User: The target is a thioesterase from Acinetobacter: MEGCIVIKTLSSLQLSKVTRPISWGEMDLFGHLNNVHYFRYLEDARIAFLDQLNFFDNKLYCVILKNECEYKCSVEYPDQLTTIYYVTRVGNTSFCMLYEVFSEQQDTVVAIGKSVIVIVDPETMQKREIPAQFRDHLLKYMKEFQYEQYA
The starting design is a 92-residue minibinder: MTEAELAADRALAPILAGEVDELNAALRRVEAEEQRVHDAHFAGAPGQAELNRREPELFEEDLELFHLYVDVRRELRQTLERVEAGERERRQ

This is the structural model for those sequences.
């Protein structure tokens, strides 16, 4: 018997990375994952991270100042995308995240994402300082990242 | 593809498959530990200083294992593709 080796899939975990199957309806006319939908995968990872840090339980609120996505490889149905993330900067009222999106079908990074997140007061929608406890949580996950995609 | 190159790839594939299985199991263990540490920390269990130290360590270990897992999976996929192509060529 030959050829019995099967590449096994990674099970999903919501605490440090998020894996989601892509949907048939997310494909564009050319059969590739529509670029707009990548931001939903970035958001899922961001929400999982914030939830892990008790962001929502502490009644904190944020808005996204900036979202970027750099597309490395097209993605075709069927596939599963795993998004991992890093905290790259913690400012006074904002912090930055970087994301890597992996395709299970291709076994490679297919997109790089970046977000600038601003803490706001939910009643006034004005910027506010990152609370000290949340800042301490963010700093535990901060990594100096030498990726040169800011240009 | 030479016969020797095909034989080497045939020998390599099950080794890589075993490494993928080992990395998958390691990821499952780290993921379970992440969940356990998170739950204990949230519940106020004894040893809060240790739990606080372990959370980011497990996060880092998970990401490192995941990168390695993806790399080994890619190598396995490429190896299997070479084996199939080589076997097809030799049967023509």
């Amino acid at each position: 018997m030959e050829g019995c080796i099967v590449i096994k899939t990674l099970s999903s975990l919501q605490l440090s990375k998020v894996t989601r199957p892509i949907s048939w309806g997310e494909m564009d006319l050319f059969g590739h994952l529509n670029n707009v939908h990548y931001f939903r995968y970035l958001e899922d990872a961001r929400i999982a991270f914030l939830d892990q840090l008790n962001f929502f339980d502490n009644k904190l609120y944020c808005v996204i100042l900036k979202n970027e996505c750099e597309y490395k490889c097209s993605v075709e149905y069927p596939d599963q995308l795993t998004t991992i993330y890093y905290v790259t900067r913690v400012g006074n009222t904002s912090f930055c995240m970087l994301y890597e999106v992996f395709s299970e079908q291709q076994d490679t990074v297919v997109a790089i994402g970046k977000s600038v997140i601003v803490i706001v007061d939910p009643e006034t929608m004005q910027k506010r300082e990152i609370p000290a406890q949340f800042r301490d949580h963010l700093l535990k996950y901060m990594k100096e990242f030498q990726y040169e995609q800011y240009a | 593809m030479t016969e020797a190159e095909l034989a080497a790839d045939r020998a390599l594939a099950p080794i890589l498959a075993g490494e993928v299985d080992e990395l998958n199991a390691a990821l499952r263990r780290v993921e379970a530990e992440e969940q356990r540490v998170h739950d204990a920390h949230f519940a106020g269990a004894p040893g809060q200083a240790e739990l606080n130290r372990r959370e980011p360590e497990l996060f880092e270990e998970d990401l490192e294992l995941f990168h390695l897992y993806v790399d080994v999976r890619r190598e396995l996929r490429q190896t299997l593709e070479r084996v199939e192509a080589g076997e097809r060529e030799r049967r023509q």
How does it sit?

Advisor: All structures and binding outcomes here are computed, not measured. Binder helix 1 runs past the target's Leu10, Leu15 and Lys17. Helix 2 lays Leu63, Phe66 and Val70 across the target strands bearing Ile84 and Phe102, while its arginines gather around the target's Asp107. Each variant is compared with the template, the best design so far.

User: Binder Phe59, in helix 2, rests against the target's Ser16, Tyr85 and Tyr141. If the template acquires F59I, which way does binding move?

Advisor: Upward, by prediction, so this becomes the template. Ile59 keeps only Tyr141, but binder Phe42 gains the target's Leu53 and His137. The smaller residue may let helix 1 settle closer.

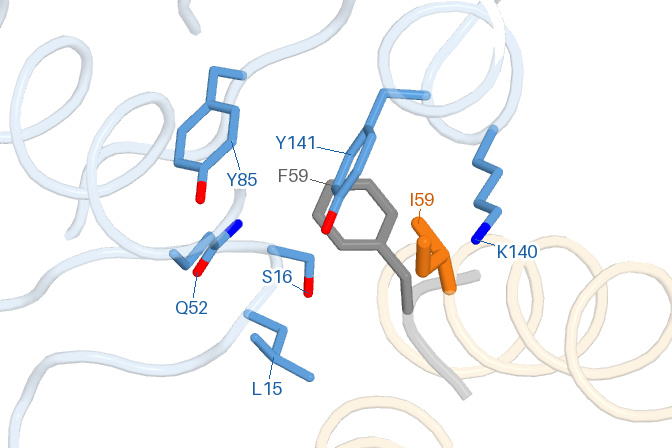
F59I (old side chain gray, new orange), with target residues in blue, including Ser16, Tyr85 and Tyr141. Dashes in these pictures mark polar contacts in a single prediction; some don't hold up in repeat predictions, and the text doesn't count them.

User: Glu31, in helix 1, forms a salt bridge with the target's Lys17. Following E31S, how does binding compare?

Advisor: It is predicted to be comparable, and the template stays. Ser31 only grazes the target, but new contacts, including a salt bridge from binder Asp21 to target Lys8, may compensate.

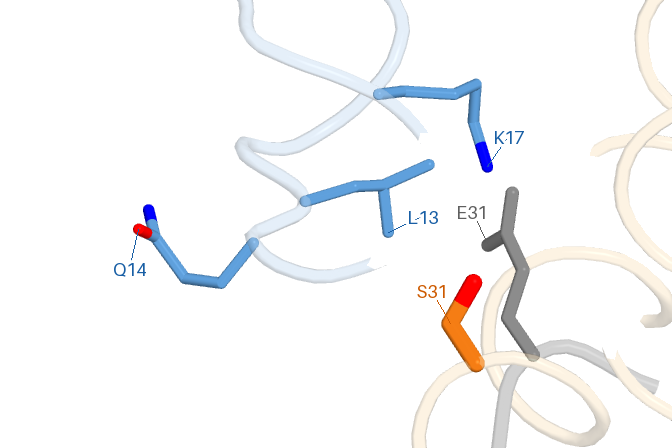
E31S with target Leu13, Gln14 and Lys17.

User: Val70, in helix 2, lies against the target's Phe102 and Asp107. Could V70L weaken the interaction?

Advisor: Yes, the predicted loss is large. Leu70 keeps Phe102 but loses Asp107, suggesting that a longer side chain fits poorly here.

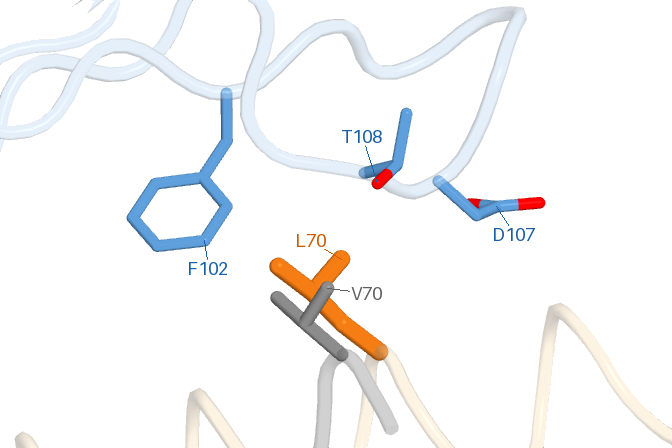
V70L with target Phe102, Asp107 and Thr108.

User: Back at Glu31, partner of target Lys17, is E31A tolerated without loss of affinity?

Advisor: No, predicted affinity falls. Ala31 hardly reaches the target, the binder shifts, and its Phe42 leaves target Leu53 and His137. Serine also lacks the salt bridge, so polarity may matter more than charge.

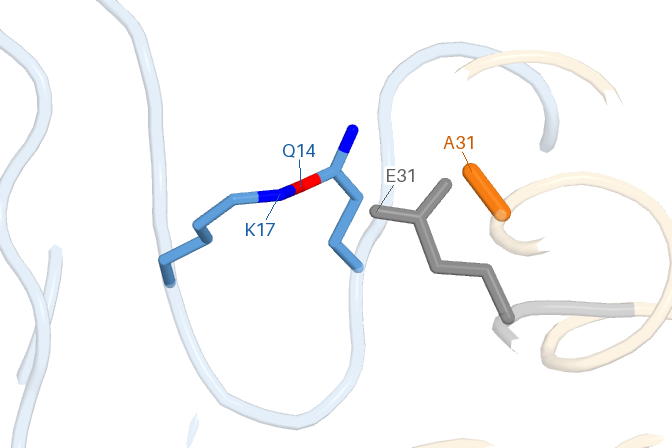
E31A with target Gln14 and Lys17.

User: Arg74, in helix 2, leans on the target's Asp107 and hydrogen-bonds to its backbone. Where would R74Y take binding?

Advisor: Sharply downward, in the prediction. The variant has no reliable placement on the target. Possibly a rigid, neutral ring cannot replace a flexible, positive donor beside this acidic residue.

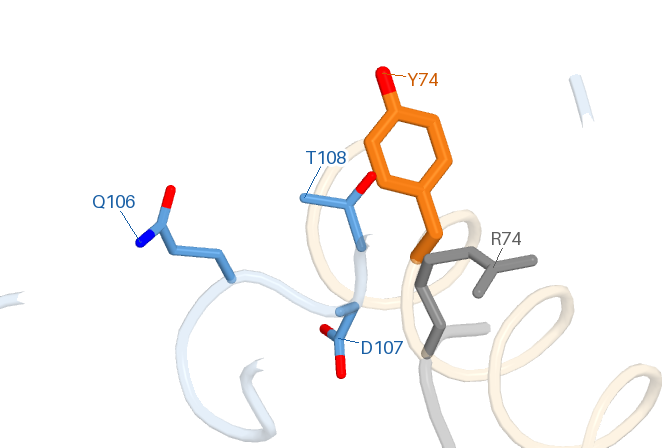
R74Y with target Gln106, Asp107 and Thr108.

User: Phe66, in helix 2, nestles among the target's Lys17, Thr82, Ile84 and Phe102. How does F66Y compare with the template?

Advisor: Its predicted binding is far worse. The binder moves, leaving Tyr66 just brushing target Val90. The largely nonpolar site probably cannot accommodate the added hydroxyl.

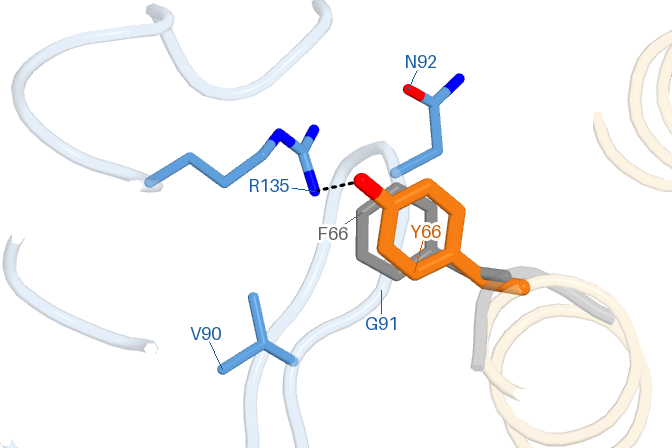
F66Y, with the old binder laid onto the new pose, near target Val90, Gly91, Asn92 and Arg135.

User: His41, in helix 1, skims the target's His137 and Lys140. Could H41Y weaken binding?

Advisor: Unlikely; binding is expected to stay similar, and the template keeps histidine. Tyr41 does rest against His137, but that contact apparently adds little.

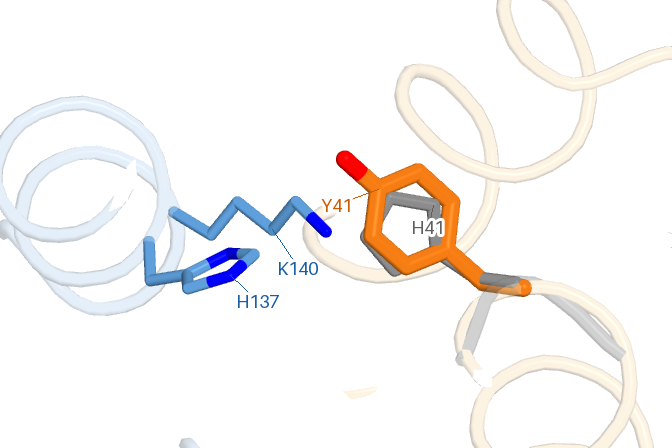
H41Y with target His137 and Lys140.

User: His38, in helix 1, contacts the target's Leu15 and Gln52 and hydrogen-bonds to the Gln52 backbone. Is H38L tolerated?

Advisor: No, computed affinity drops. Leu38 touches target Leu13, Gln14, Leu15 and Gln52 but cannot make the hydrogen bond, and binder Phe42 loses its usual partners. Histidine may hold helix 1 in register.

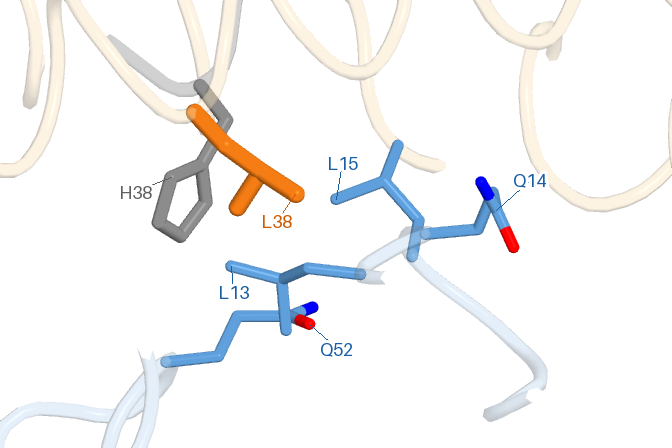
H38L, with the old binder laid onto the new pose, near target Leu13, Gln14, Leu15 and Gln52.

User: Arg73, in helix 2, forms a salt bridge with the target's Asp107. Which direction would binding take with R73N?

Advisor: A steep fall is predicted, and no dependable bound arrangement emerges. Asparagine is neutral and shorter, so losing the charge pair is the likely cause.

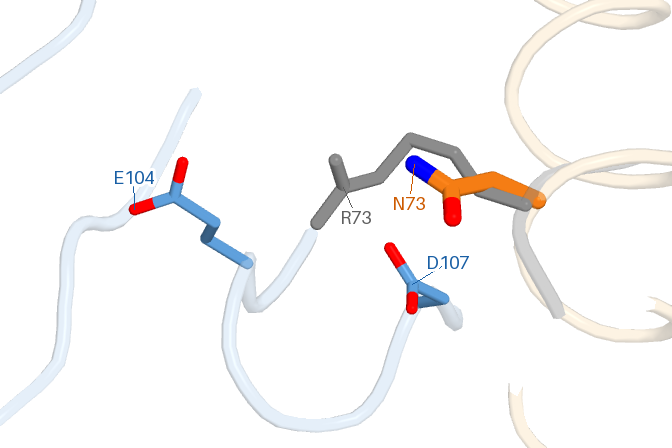
R73N, laid onto the earlier design's pose, with target Glu104 and Asp107.

User: Glu34, in helix 1, sits against the target's Leu15. Following E34I, how does the binder compare?

Advisor: It is predicted to bind worse than the template. Ile34 still touches Leu15, while binder Phe42 loses target His137. Extra hydrophobicity seems to bring nothing here, though the contacts do not fully explain the drop.

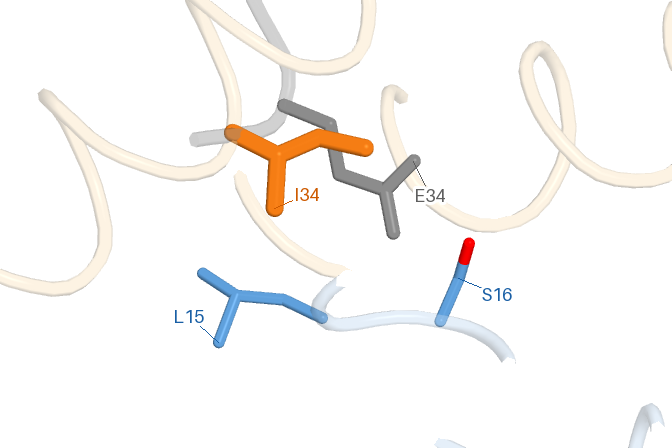
E34I with target Leu15 and Ser16.

User: Arg77, in helix 2, hydrogen-bonds to the target backbone at Glu104 and Gln105 and pairs with Asp107. Could R77S weaken the interaction?

Advisor: Yes, severely, according to the prediction, which leaves the binder's position uncertain. Serine has no charge and is probably too short to reach that loop.

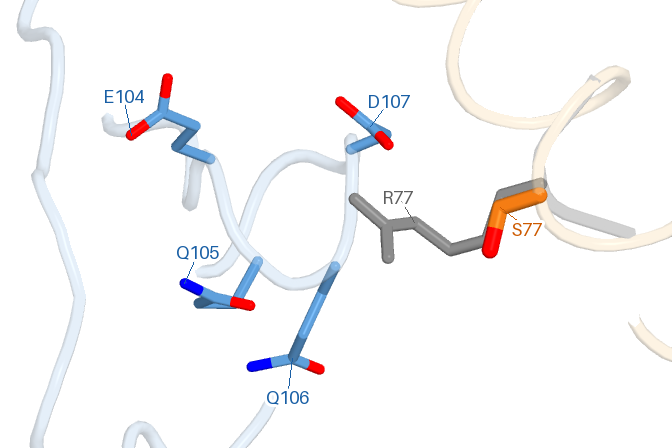
R77S, laid onto the earlier design's pose, with target Glu104, Gln105 and Asp107.

User: Is R77Y tolerated in place of that same arginine, with its bonds to the target loop and Asp107?

Advisor: No, much of the predicted affinity is lost, again without a trustworthy placement. Since small and large replacements both suffer, arginine's charge and multiple hydrogen-bond donors probably count more than bulk.

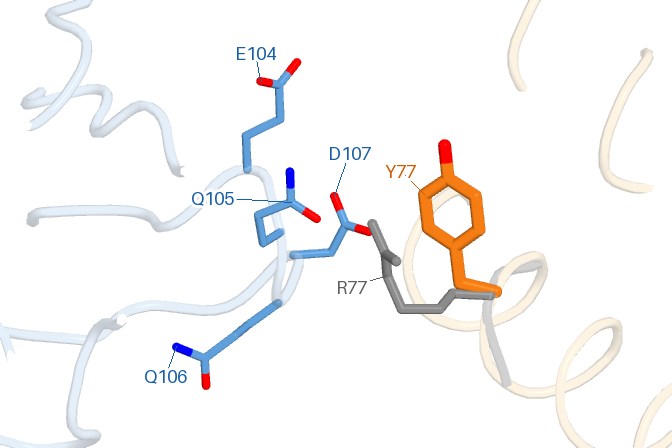
R77Y, laid onto the earlier design's pose, with target Glu104, Gln105 and Asp107.

User: Leu27, in helix 1, makes only glancing contact with the target's Lys17. If the template acquires L27D, where does binding go?

Advisor: Far downward, as modelled, with no well-defined docking. Such a faint contact does not explain this. Aspartate favors helices poorly and is costly to bury, so it may disturb the binder's own fold.

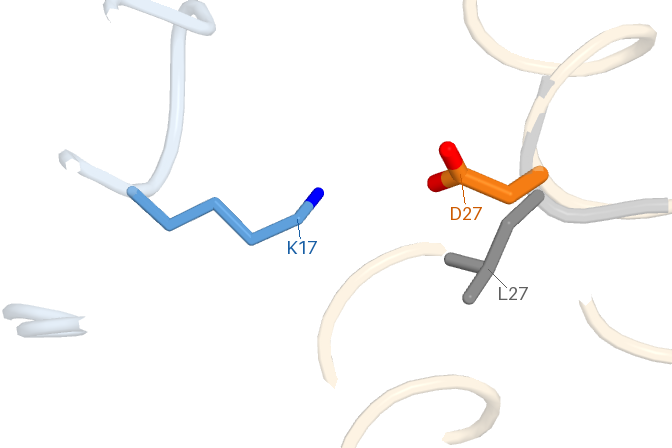
L27D, laid onto the earlier design's pose, with target Lys17.

User: Returning to Val70, against target Phe102 and Asp107, how does V70Q compare?

Advisor: Its computed binding is much worse. Gln70 keeps only Phe102, the binder shifts, and helix 1 loses contacts with target Gln52 and Leu53. Leucine and glutamine are both longer than valine, which points to limited room whatever the polarity.

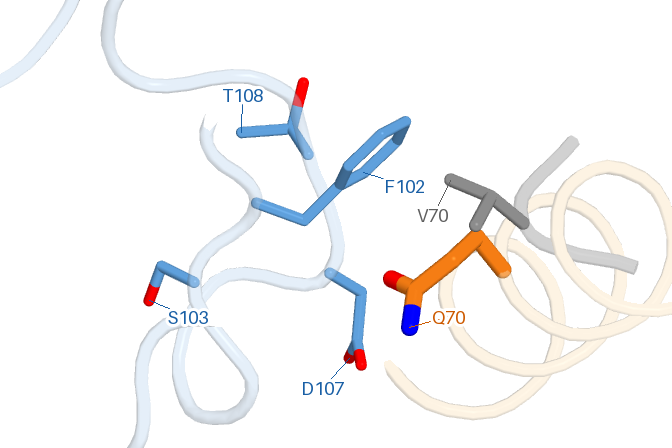
V70Q with target Phe102, Ser103, Asp107 and Thr108.

User: Could E34R, replacing the glutamate that touches target Leu15, weaken the interaction?

Advisor: Unlikely; it is predicted to strengthen it, and the mutation joins F59I in the template. Arg34 still lies against Leu15 and hydrogen-bonds to its backbone and to target Ser16 and Tyr141. That network, unavailable to isoleucine, probably outweighs binder Asp62 losing its bond to Ser16.

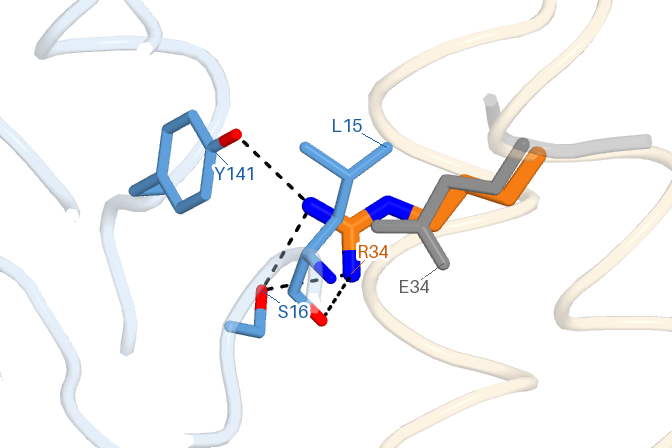
E34R with target Leu15, Ser16 and Tyr141.

User: Phe42, in helix 1, covers the target's Leu53, Asn54 and His137. Is F42V tolerated?

Advisor: No, predicted affinity falls greatly. Val42 scarcely reaches Asn54, and binder Gln35 and His41 lose their contacts with target Leu15 and His137, respectively. Valine seems too small to span this patch.

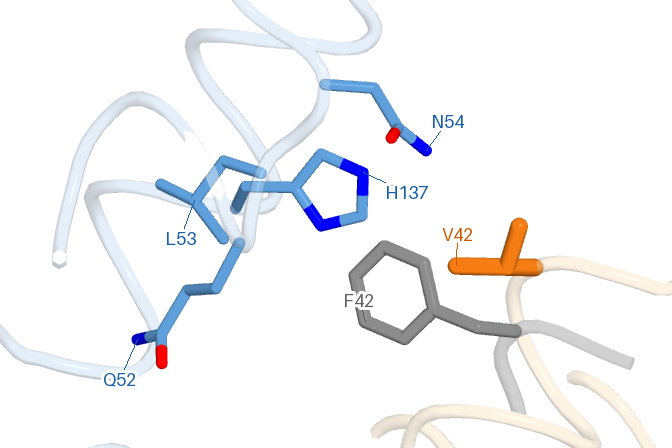
F42V with target Gln52, Leu53, Asn54 and His137.

User: Pro56, in helix 2, rests on the target's Lys140. Which way would P56Q move binding?

Advisor: Downward, by prediction. Gln56 still touches Lys140, while binder His41 loses target His137 and binder Asp62 regains its bond to target Ser16. The contacts give no clear cause; proline's rigidity may help position the helix.

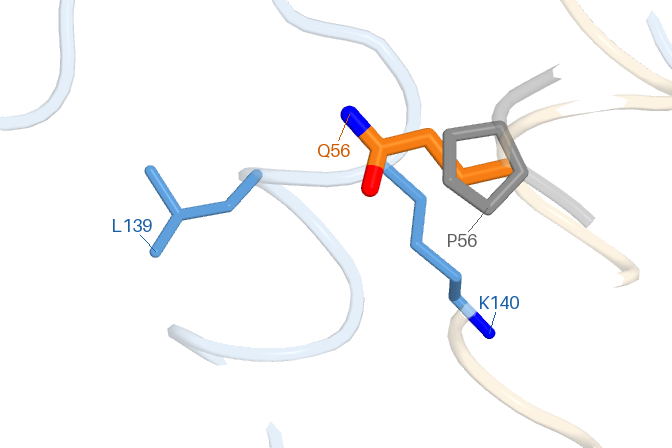
P56Q with target Leu139 and Lys140.

User: Which design comes out best overall?

Advisor: The one carrying F59I+E34R, predicted to bind far better than the start, with a confidently modelled interface: MTEAELAADRALAPILAGEVDELNAALRRVEAERQRVHDAHFAGAPGQAELNRREPELIEEDLELFHLYVDVRRELRQTLERVEAGERERRQ

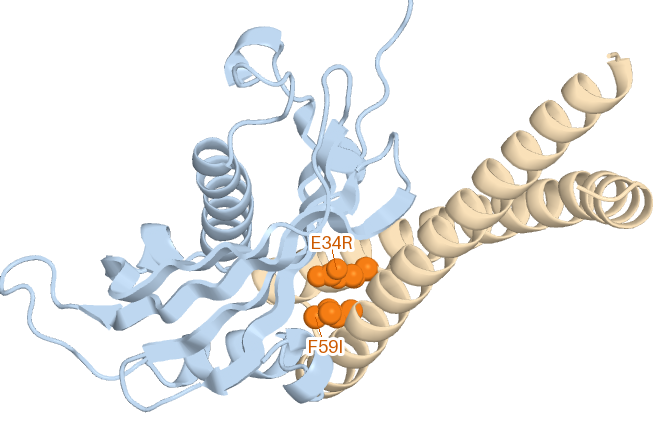
The final complex, target pale blue and binder pale orange, with the F59I+E34R side chains as orange spheres.

User: What does this target want from a binder?

Advisor: On helix 2, the predictions favor arginines at 73, 74 and 77 around the target's Asp107 and the adjoining loop. They also favor closely fitted nonpolar residues: Phe66 and Val70 over target Phe102, and isoleucine rather than phenylalanine at 59.

On helix 1, they favor a long hydrogen-bond donor, Arg34, beside target Leu15, Ser16 and Tyr141, along with His38 bonded to the target backbone and the broad ring of Phe42. Position 31 accepts glutamate or serine, and 41 histidine or tyrosine.

They disfavor neutral replacements for the helix 2 arginines, a hydroxyl on ring 66, longer side chains at 70, a small one at 42 and aspartate at 27. Ala31, Ile34, Leu38 and Gln56 carry smaller but clear predicted costs.